Client: How does an antibody grip a surface where aromatic rings sit among acidic and basic side chains? The target is a MerR family transcriptional regulator from Nitrospirota, possibly just one domain.

Target sequence: MEDSIPKQLGPKEICGLLNLSHRQLDYWVLIGVVRPILEPHGKKVFKRFTDDDFYFLKEVKALTDEGFLVSKAAQKVRESWSKRIRQNGQEESAK

Starting Fv: VH: QVQLVQSGAEVKKPGSSVKVSCKASGYTYRFPSVNWVRQAPGQGLEWMGRVSALLNTTDYAEKFKKRVTITADKSTSTAYMELSSLRSEDTAVYYCARKINPFSGFDYWGQGTLVTVSS VL: EIVLTQSPDFQSVTPKEKVTITCSANSALEDLYWYQQKPDQSPKLWVHGTSNLASGVPSRFSGSGSGTDFTLTINSLEAEDAATYYCHHNYNGRHTFGGGTKVEIK

The two are predicted to dock like this:
């Protein structure tokens, strides 16, 4: 069973990796900045985040550290990444 | 440009294992996750799994998770896919693929590695 | 589990005619990707975000759709468009491809 369960990112891992409080992460989930996978286990529901969620939240966090409100930060990241896809399709992100 | 260069073709016997490598060349970019996709002769594309070297996470398609191991060596910018207990049905071209960001499709593909499993 | 069903499996089409390829999902999707693959080549990203053409893709291609039904269209088939086309969806980091549609010149 252990070798068939993929390594997962929970709220604790996300908060630790990104230096977020649990309260901040809960708010970001509440307002729809990120939508974790919900897994019920008995009376509790566990939240799990994908690698894509982590990389997105990392960029959002960087902008909120610069002073942007989180919904504006999320909008800016989505627009920037969508623009890079449309302009280049195959763009390198170095430099 | 980022290029993904895979190891050469292999011929294997049933019951053995194969390990295919995928090396990124060019500039490092922000999404180190590597996906593996295979294609049997005359058939469609089939996702096998993914590794993220930075997060040290993996995810495998249910069909393969008992037989596949996907790893990455960040120091060499190389990912590996190992498939064990090979059968003739595993004869396929194996591709590595990468996304430019979380919202993109597979922007970069390796050239493919033919693995032939013959009795 | 997301399942993508492409139709038709195969089309033989007269040059300059319209080609329509469909991809149907077993549940509503927010977006879809398309790939072009020629024999002995790796797939190439062709359309992303349902309707956005990848760099270098001719304007005769268009992608559309929403919910469970998506379409790739070639409004005037050229010889170089003969290939197999695949739809693709990314659901929480797990990837699914349609079965492919082979397009040939009649």
């Amino acid at each position: 069973m252990e070798d068939s369960i993929p390594k997962q990112l929970g709220p604790k891992e996300i908060c630790g990796l990104l230096n977020l409080s649990h309260r901040q992460l809960d708010y970001w989930v509440l307002i729809g900045v990120v939508r974790p996978i919900l897994e019920p286990h008995g009376k509790k529901v566990f939240k799990r985040f994908t690698d894509d969620d982590f990389y997105f939240l990392k960029e959002v966090k960087a902008l909120t550290d610069e002073g942007f409100l989180v919904s504006k930060a999320a909008q800016k990241v989505r627009e920037s990444w969508s623009k890079r896809i449309r302009q280049n399709g195959q763009e390198e992100s170095a430099k | 440009q980022v290029q993904l260069v895979q190891s050469g073709a292999e011929v294997k016997k049933p019951g053995s294992s194969v390990k295919v490598s995928c090396k990124a060349s060019g500039y490092t970019y922000r999404f180190p996750s590597v996906n593996w996709v295979r294609q049997a002769p005359g058939q469609g594309l089939e996702w096998m799994g993914r590794v993220s070297a930075l997060l040290n996470t993996t995810d495998y398609a249910e069909k393969f998770k008992k037989r596949v191991t996907i790893t990455a060596d960040k120091s060499t910018s190389t990912a590996y896919m190992e498939l064990s207990s090979l059968r003739s049905e595993d004869t396929a071209v194996y591709y590595c693929a990468r996304k430019i960001n979380p919202f993109s499709g597979f922007d970069y593909w390796g050239q493919g590695t033919l693995v032939t499993v013959s009795s | 589990e997301i399942v993508l069903t492409q139709s038709p499996d195969f089309q033989s089409v007269t040059p300059k005619e319209k080609v329509t390829i469909t991809c149907s999902a077993n549940s509503a999707l927010e977006d879809l990707y398309w790939y072009q693959q020629k024999p002995d080549q790796s797939p190439k990203l062709w359309v992303h975000g349902t309707s956005n053409l990848a760099s270098g893709v001719p304007s005769r291609f268009s992608g559309s759709g929403s919910g469970t039904d998506f379409t790739l269209t070639i409004n005037s088939l050229e010889a170089e468009d003969a290939a197999t086309y695949y739809c693709h969806h990314n659901y929480n980091g797990r990837h699914t491809f349609g079965g492919g549609t082979k397009v040939e010149i009649k």

Consultant: It must cover the rings while accommodating the charges. Every structure here, and every gain, loss or tie, is calculated rather than measured. Numbering runs sequentially along the heavy chain (HC), light chain (LC) and target.

Client: What happens with HC Phe103→Gly and HC Asp107→Ala, both in CDR-H3?

Consultant: Computed binding goes down sharply. Phe103 lies against target Phe56, Arg78 and Trp81, while Asp107 has no lasting contact. The mutant cannot be placed reliably. Losing the ring is the likelier cause, though the swaps are not separated.

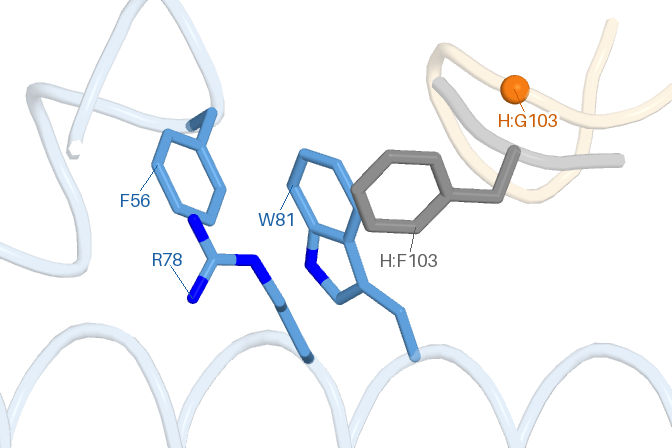
HC Phe103→Gly near target Phe56, Arg78 and Trp81, with the old side chain gray, the new one orange and target residues blue. In every panel, a dashed line is a polar contact in that particular model; a bond that most other predictions lack is treated as absent in the text.

Client: And HC Phe31→Tyr in CDR-H1 with HC Asn56→Gly in CDR-H2?

Consultant: Predicted affinity increases, making this the baseline. Tyr31 keeps the ring contacts with target Tyr55 and Trp81 and adds a hydrogen bond to Glu59. Gly56 gives up a faint touch on target Lys7. The binder resettles, bringing HC Ser52 against target Asp51. The added hydroxyl plausibly helps, but either swap could contribute.

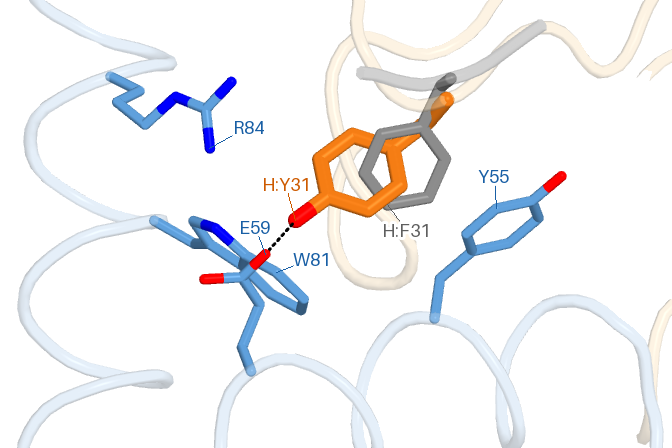
HC Phe31→Tyr with target Tyr55, Glu59, Trp81 and Arg84.

Client: What about HC Arg50→Ile in CDR-H2 and LC His48→Glu in the framework?

Consultant: The calculation strongly disfavors them. Isoleucine cannot keep Arg50's salt bridge to target Asp51, and Glu48 loses histidine's contact with target Ile85. As the binder moves, HC Ser52 and Leu55 also leave Asp51. Stripping that acid of partners probably costs more than new contacts elsewhere repay.

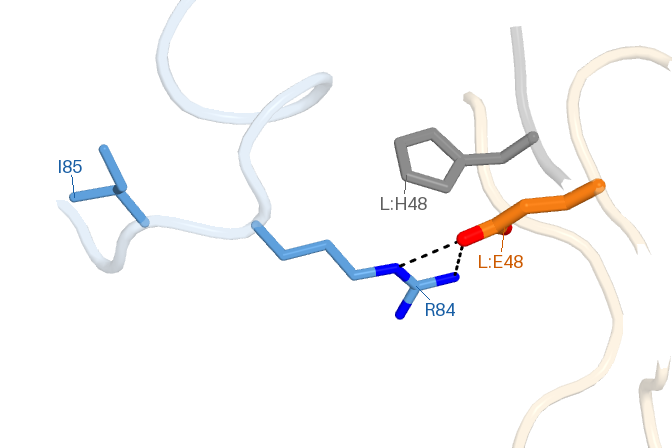
LC His48→Glu near target Arg84 and Ile85.

Client: HC Tyr31→Leu, with LC Ser55→Tyr in CDR-L2?

Consultant: This mutant underperforms in silico. Leu31 holds none of tyrosine's contacts with target Tyr55, Trp81 and Glu59. The new LC tyrosine only grazes target Arg86, Gln87 and Asn88, which serine did not engage. Short, branched leucine may fit this patch poorly.

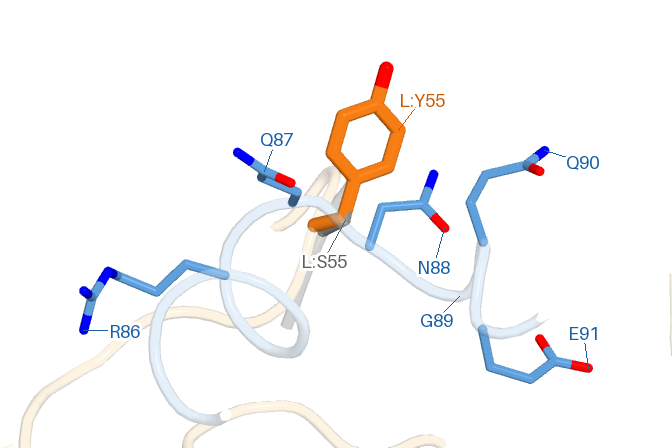
LC Ser55→Tyr beside the target stretch from Arg86 to Glu91.

Client: Suppose CDR-H2 takes HC Leu54→Tyr and HC Leu55→Trp?

Consultant: Predicted binding is greatly reduced. Both leucines rest on target Tyr55, and Leu55 also meets Asp51 and Phe54. Trp55 instead reaches target Leu17 and Phe54, while Tyr54 merely brushes Met1 and Tyr55. The binder shifts and HC Tyr31 leaves target Trp81, suggesting too much bulk.

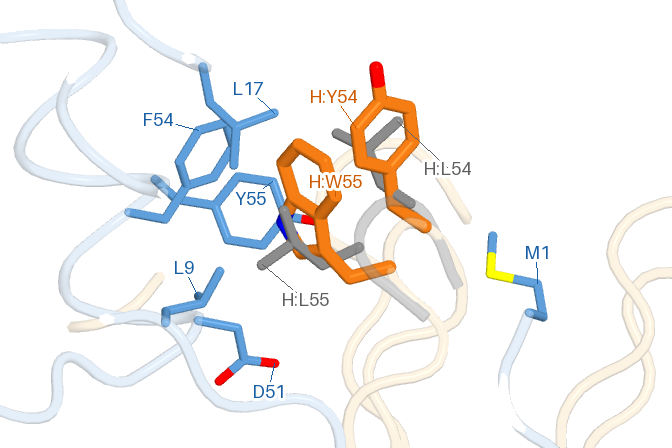
HC Leu54→Tyr and Leu55→Trp near target Leu17, Asp51, Phe54 and Tyr55.

Client: And HC Leu54→Tyr with HC Leu55→Ile?

Consultant: Predicted binding is essentially unchanged, so the baseline stays. Ile55 retains target Asp51 and Phe54, and Tyr54 covers Phe54 and Tyr55. Only HC position 55 differs from the previous mutant, which implicates tryptophan in that loss, probably through its size.

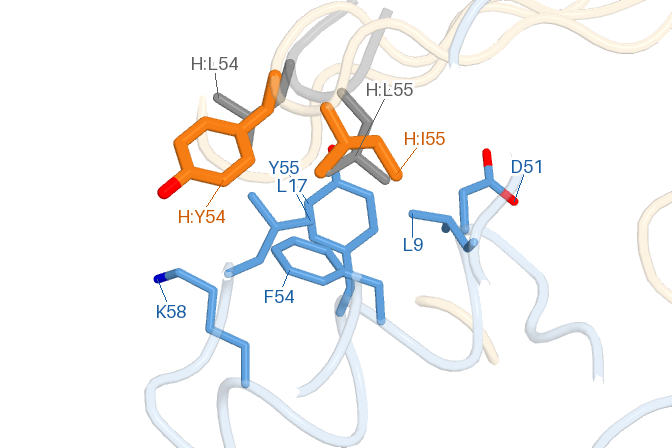
HC Leu54→Tyr and Leu55→Ile near target Asp51, Phe54 and Tyr55.

Client: How about HC Thr57→Arg in CDR-H2 and HC Ile100→Tyr in CDR-H3?

Consultant: Computed binding goes down. Arg57 keeps threonine's contact with target Leu9, adding a hydrogen bond to the Lys7 backbone and a salt bridge to Asp51. However, HC Ser33, Arg50 and Ser52 lose contacts with that acid. Tyr100 keeps target Arg84 but loses Ile85. The new bridge may simply displace existing partners.

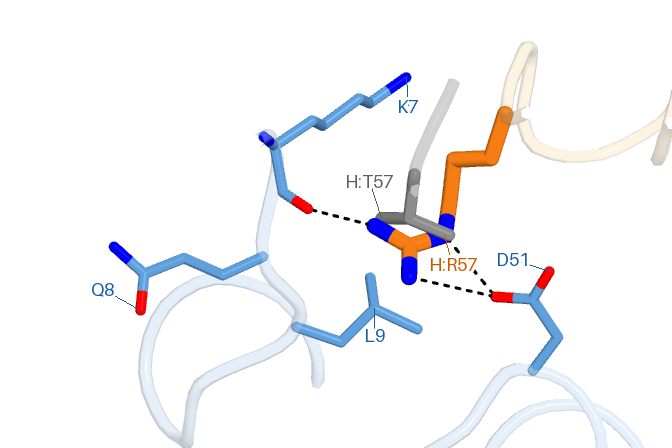
HC Thr57→Arg with target Lys7, Leu9 and Asp51.

Client: HC Leu55→Tyr, together with HC Ser104→Val in CDR-H3?

Consultant: Predicted affinity decreases steeply. Leu55 sat against target Asp51, Phe54 and Tyr55, and Ser104 against Ile85, but the mutant has no trustworthy placement. Crowding at HC 55 would fit the tryptophan result, although valine could also be responsible.

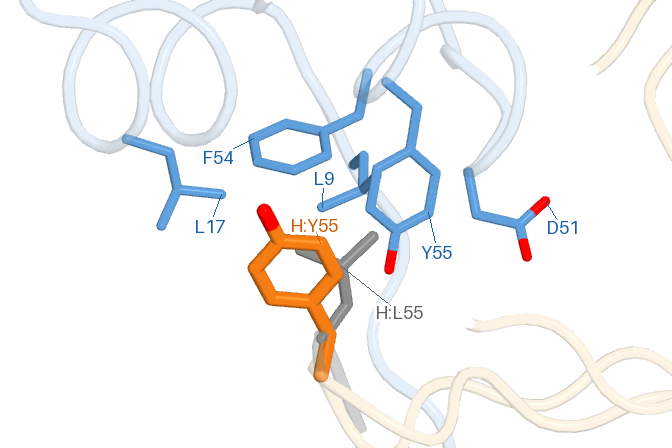
HC Leu55→Tyr overlaid on the baseline pose, near target Asp51, Phe54 and Tyr55.

Client: What do HC Thr57→Tyr and HC Phe103→Asn do?

Consultant: They underperform badly in silico. Thr57 touched target Leu9 and Phe103 met Phe56, Arg78 and Trp81; the new arrangement is too uncertain to read. Small, polar asparagine is unlikely to replace a ring there, but Tyr57 may share the blame.

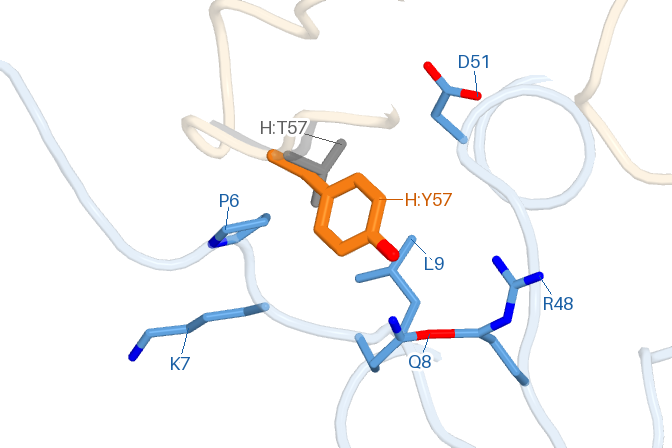
HC Thr57→Tyr overlaid on the baseline pose, near target Lys7, Leu9 and Asp51.

Client: And HC Ser52→Asp in CDR-H2 with LC Ala54→Glu in CDR-L2?

Consultant: Predicted binding is improved, and both swaps enter the baseline. Like serine, HC Asp52 touches target Asp51 and hydrogen-bonds to Tyr55, and it now also packs against that tyrosine as the binder adjusts. Yet it brings two negative charges close, and neither residue at LC 54 engages the target. The contacts do not fully explain the gain.

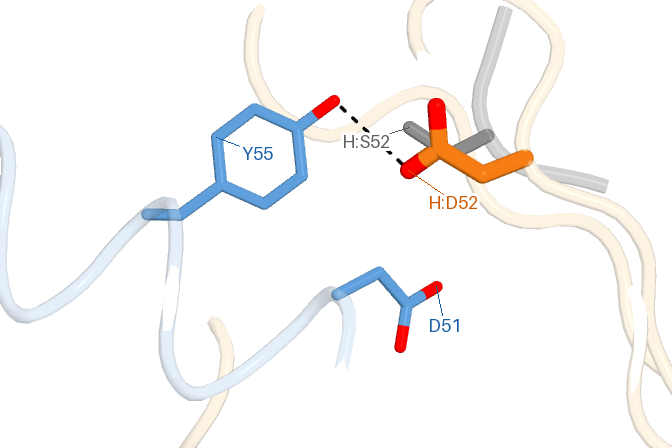
HC Ser52→Asp with target Asp51 and Tyr55.

Client: HC Gly56→Arg, plus HC Tyr108→Ile in CDR-H3?

Consultant: The calculation shows no clear preference. Arg56 only skims target Lys7, as glycine does in this baseline, and neither residue at HC 108 makes lasting contact. A hydrogen bond to target Asp51 passes from HC Ser33 to Thr57, perhaps an even trade.

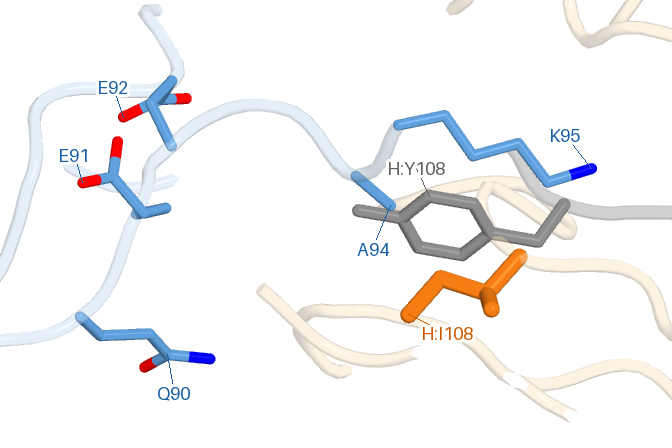
HC Tyr108→Ile near target Gln90, Glu92 and Ala94.

Client: What of HC Arg30→Gln in CDR-H1 and HC Tyr108→Phe?

Consultant: Predicted affinity holds roughly level. Gln30 forfeits the salt bridge to target Glu59 and just brushes Arg84, while Phe108 stays unengaged. That bridge appears dispensable, perhaps because water competes for its charges.

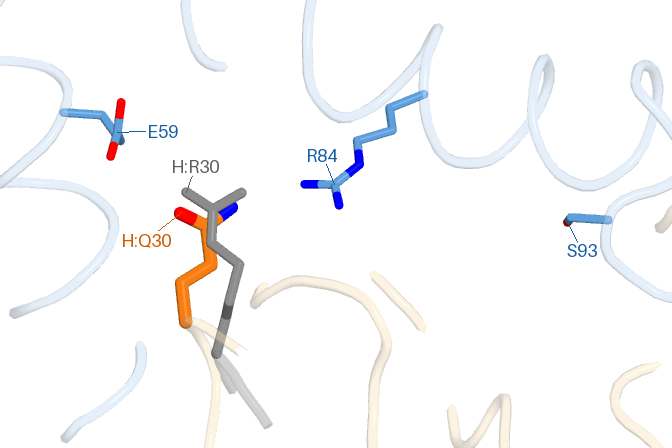
HC Arg30→Gln with target Glu59, Arg84 and Ser93.

Client: HC Thr58→Ile in CDR-H2 with HC Ser104→Pro?

Consultant: Computed binding goes down a long way. Ile58 adds only a glancing touch on target Lys7 to threonine's on Pro6, and neither residue at HC 104 holds the target here. But the binder moves, separating HC Pro32, Ser33 and Pro102 from target Tyr55, Asp51 and Asp52, respectively. Proline's rigid backbone may distort CDR-H3.

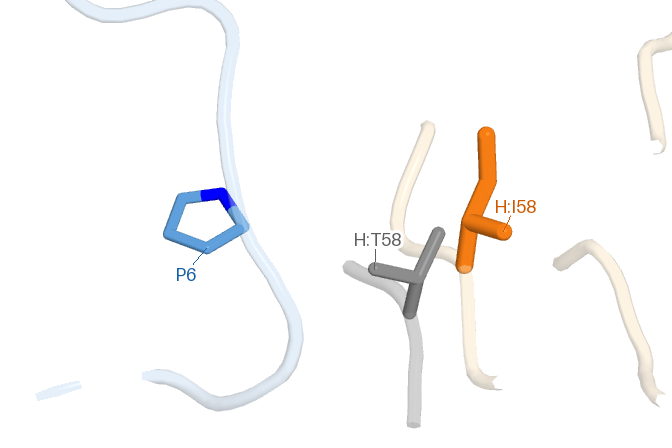
HC Thr58→Ile beside target Pro6.

Client: And HC Tyr31→Met with LC Glu54→Lys?

Consultant: The mutant performs about equally in silico. Met31 keeps target Tyr55 but loses Trp81; Tyr31 already lacks its Glu59 hydrogen bond in this baseline. Flexible methionine may fit where leucine did not. LC 54 remains out of contact with either charge.

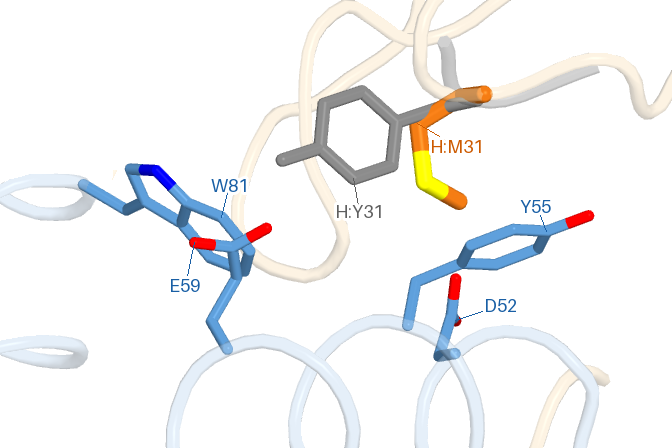
HC Tyr31→Met near target Tyr55, Glu59 and Trp81.

Client: What about HC Arg30→Gly and HC Asp107→Arg?

Consultant: Predicted binding is about unchanged. Gly30 drops the bridge to target Glu59, while Arg107 gains a hydrogen bond to Asn88 and HC Ser33 loses its bond to Asp51. These may offset one another, though the bridge again looks optional.

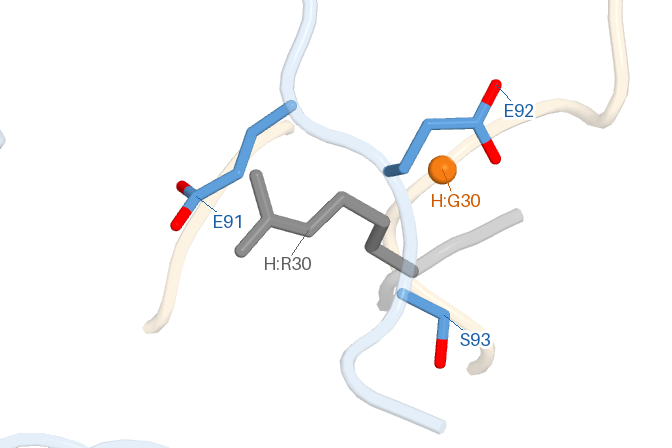
HC Arg30→Gly near target Glu91, Glu92 and Ser93, with the earlier binder overlaid on the new pose.

Client: Which design comes out best overall?

Consultant: The one carrying HC Phe31→Tyr, Ser52→Asp and Asn56→Gly with LC Ala54→Glu. It far outperforms the start in silico, with a confidently modelled interface.

Final Fv: VH: QVQLVQSGAEVKKPGSSVKVSCKASGYTYRYPSVNWVRQAPGQGLEWMGRVDALLGTTDYAEKFKKRVTITADKSTSTAYMELSSLRSEDTAVYYCARKINPFSGFDYWGQGTLVTVSS VL: EIVLTQSPDFQSVTPKEKVTITCSANSALEDLYWYQQKPDQSPKLWVHGTSNLESGVPSRFSGSGSGTDFTLTINSLEAEDAATYYCHHNYNGRHTFGGGTKVEIK

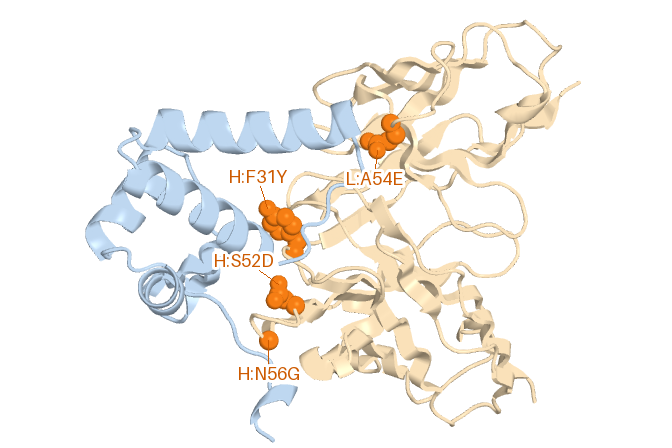
The final complex, with the target pale blue, the binder pale orange and side chains differing from the start as orange spheres.

Client: So what does this target want?

Consultant: The predictions favor hydrophobic cover for its helical aromatics: phenylalanine at HC 103 against Phe56 and Trp81, tyrosine or methionine at HC 31 against Tyr55, and leucine or isoleucine at HC 55 against Phe54. Its Asp51 and Asp52 pair with positive HC Arg50 and Lys99, although the latter is never varied. Aspartate at HC 52 suits the hydrogen bond to target Tyr55, while HC 30, 56 and 108 appear tolerant.

The calculations argue against large rings at HC 55. More tentatively, since swaps come in pairs, they disfavor losing HC Phe103 or Arg50, and placing leucine at HC 31, bulky residues at HC 57, or valine or proline at HC 104.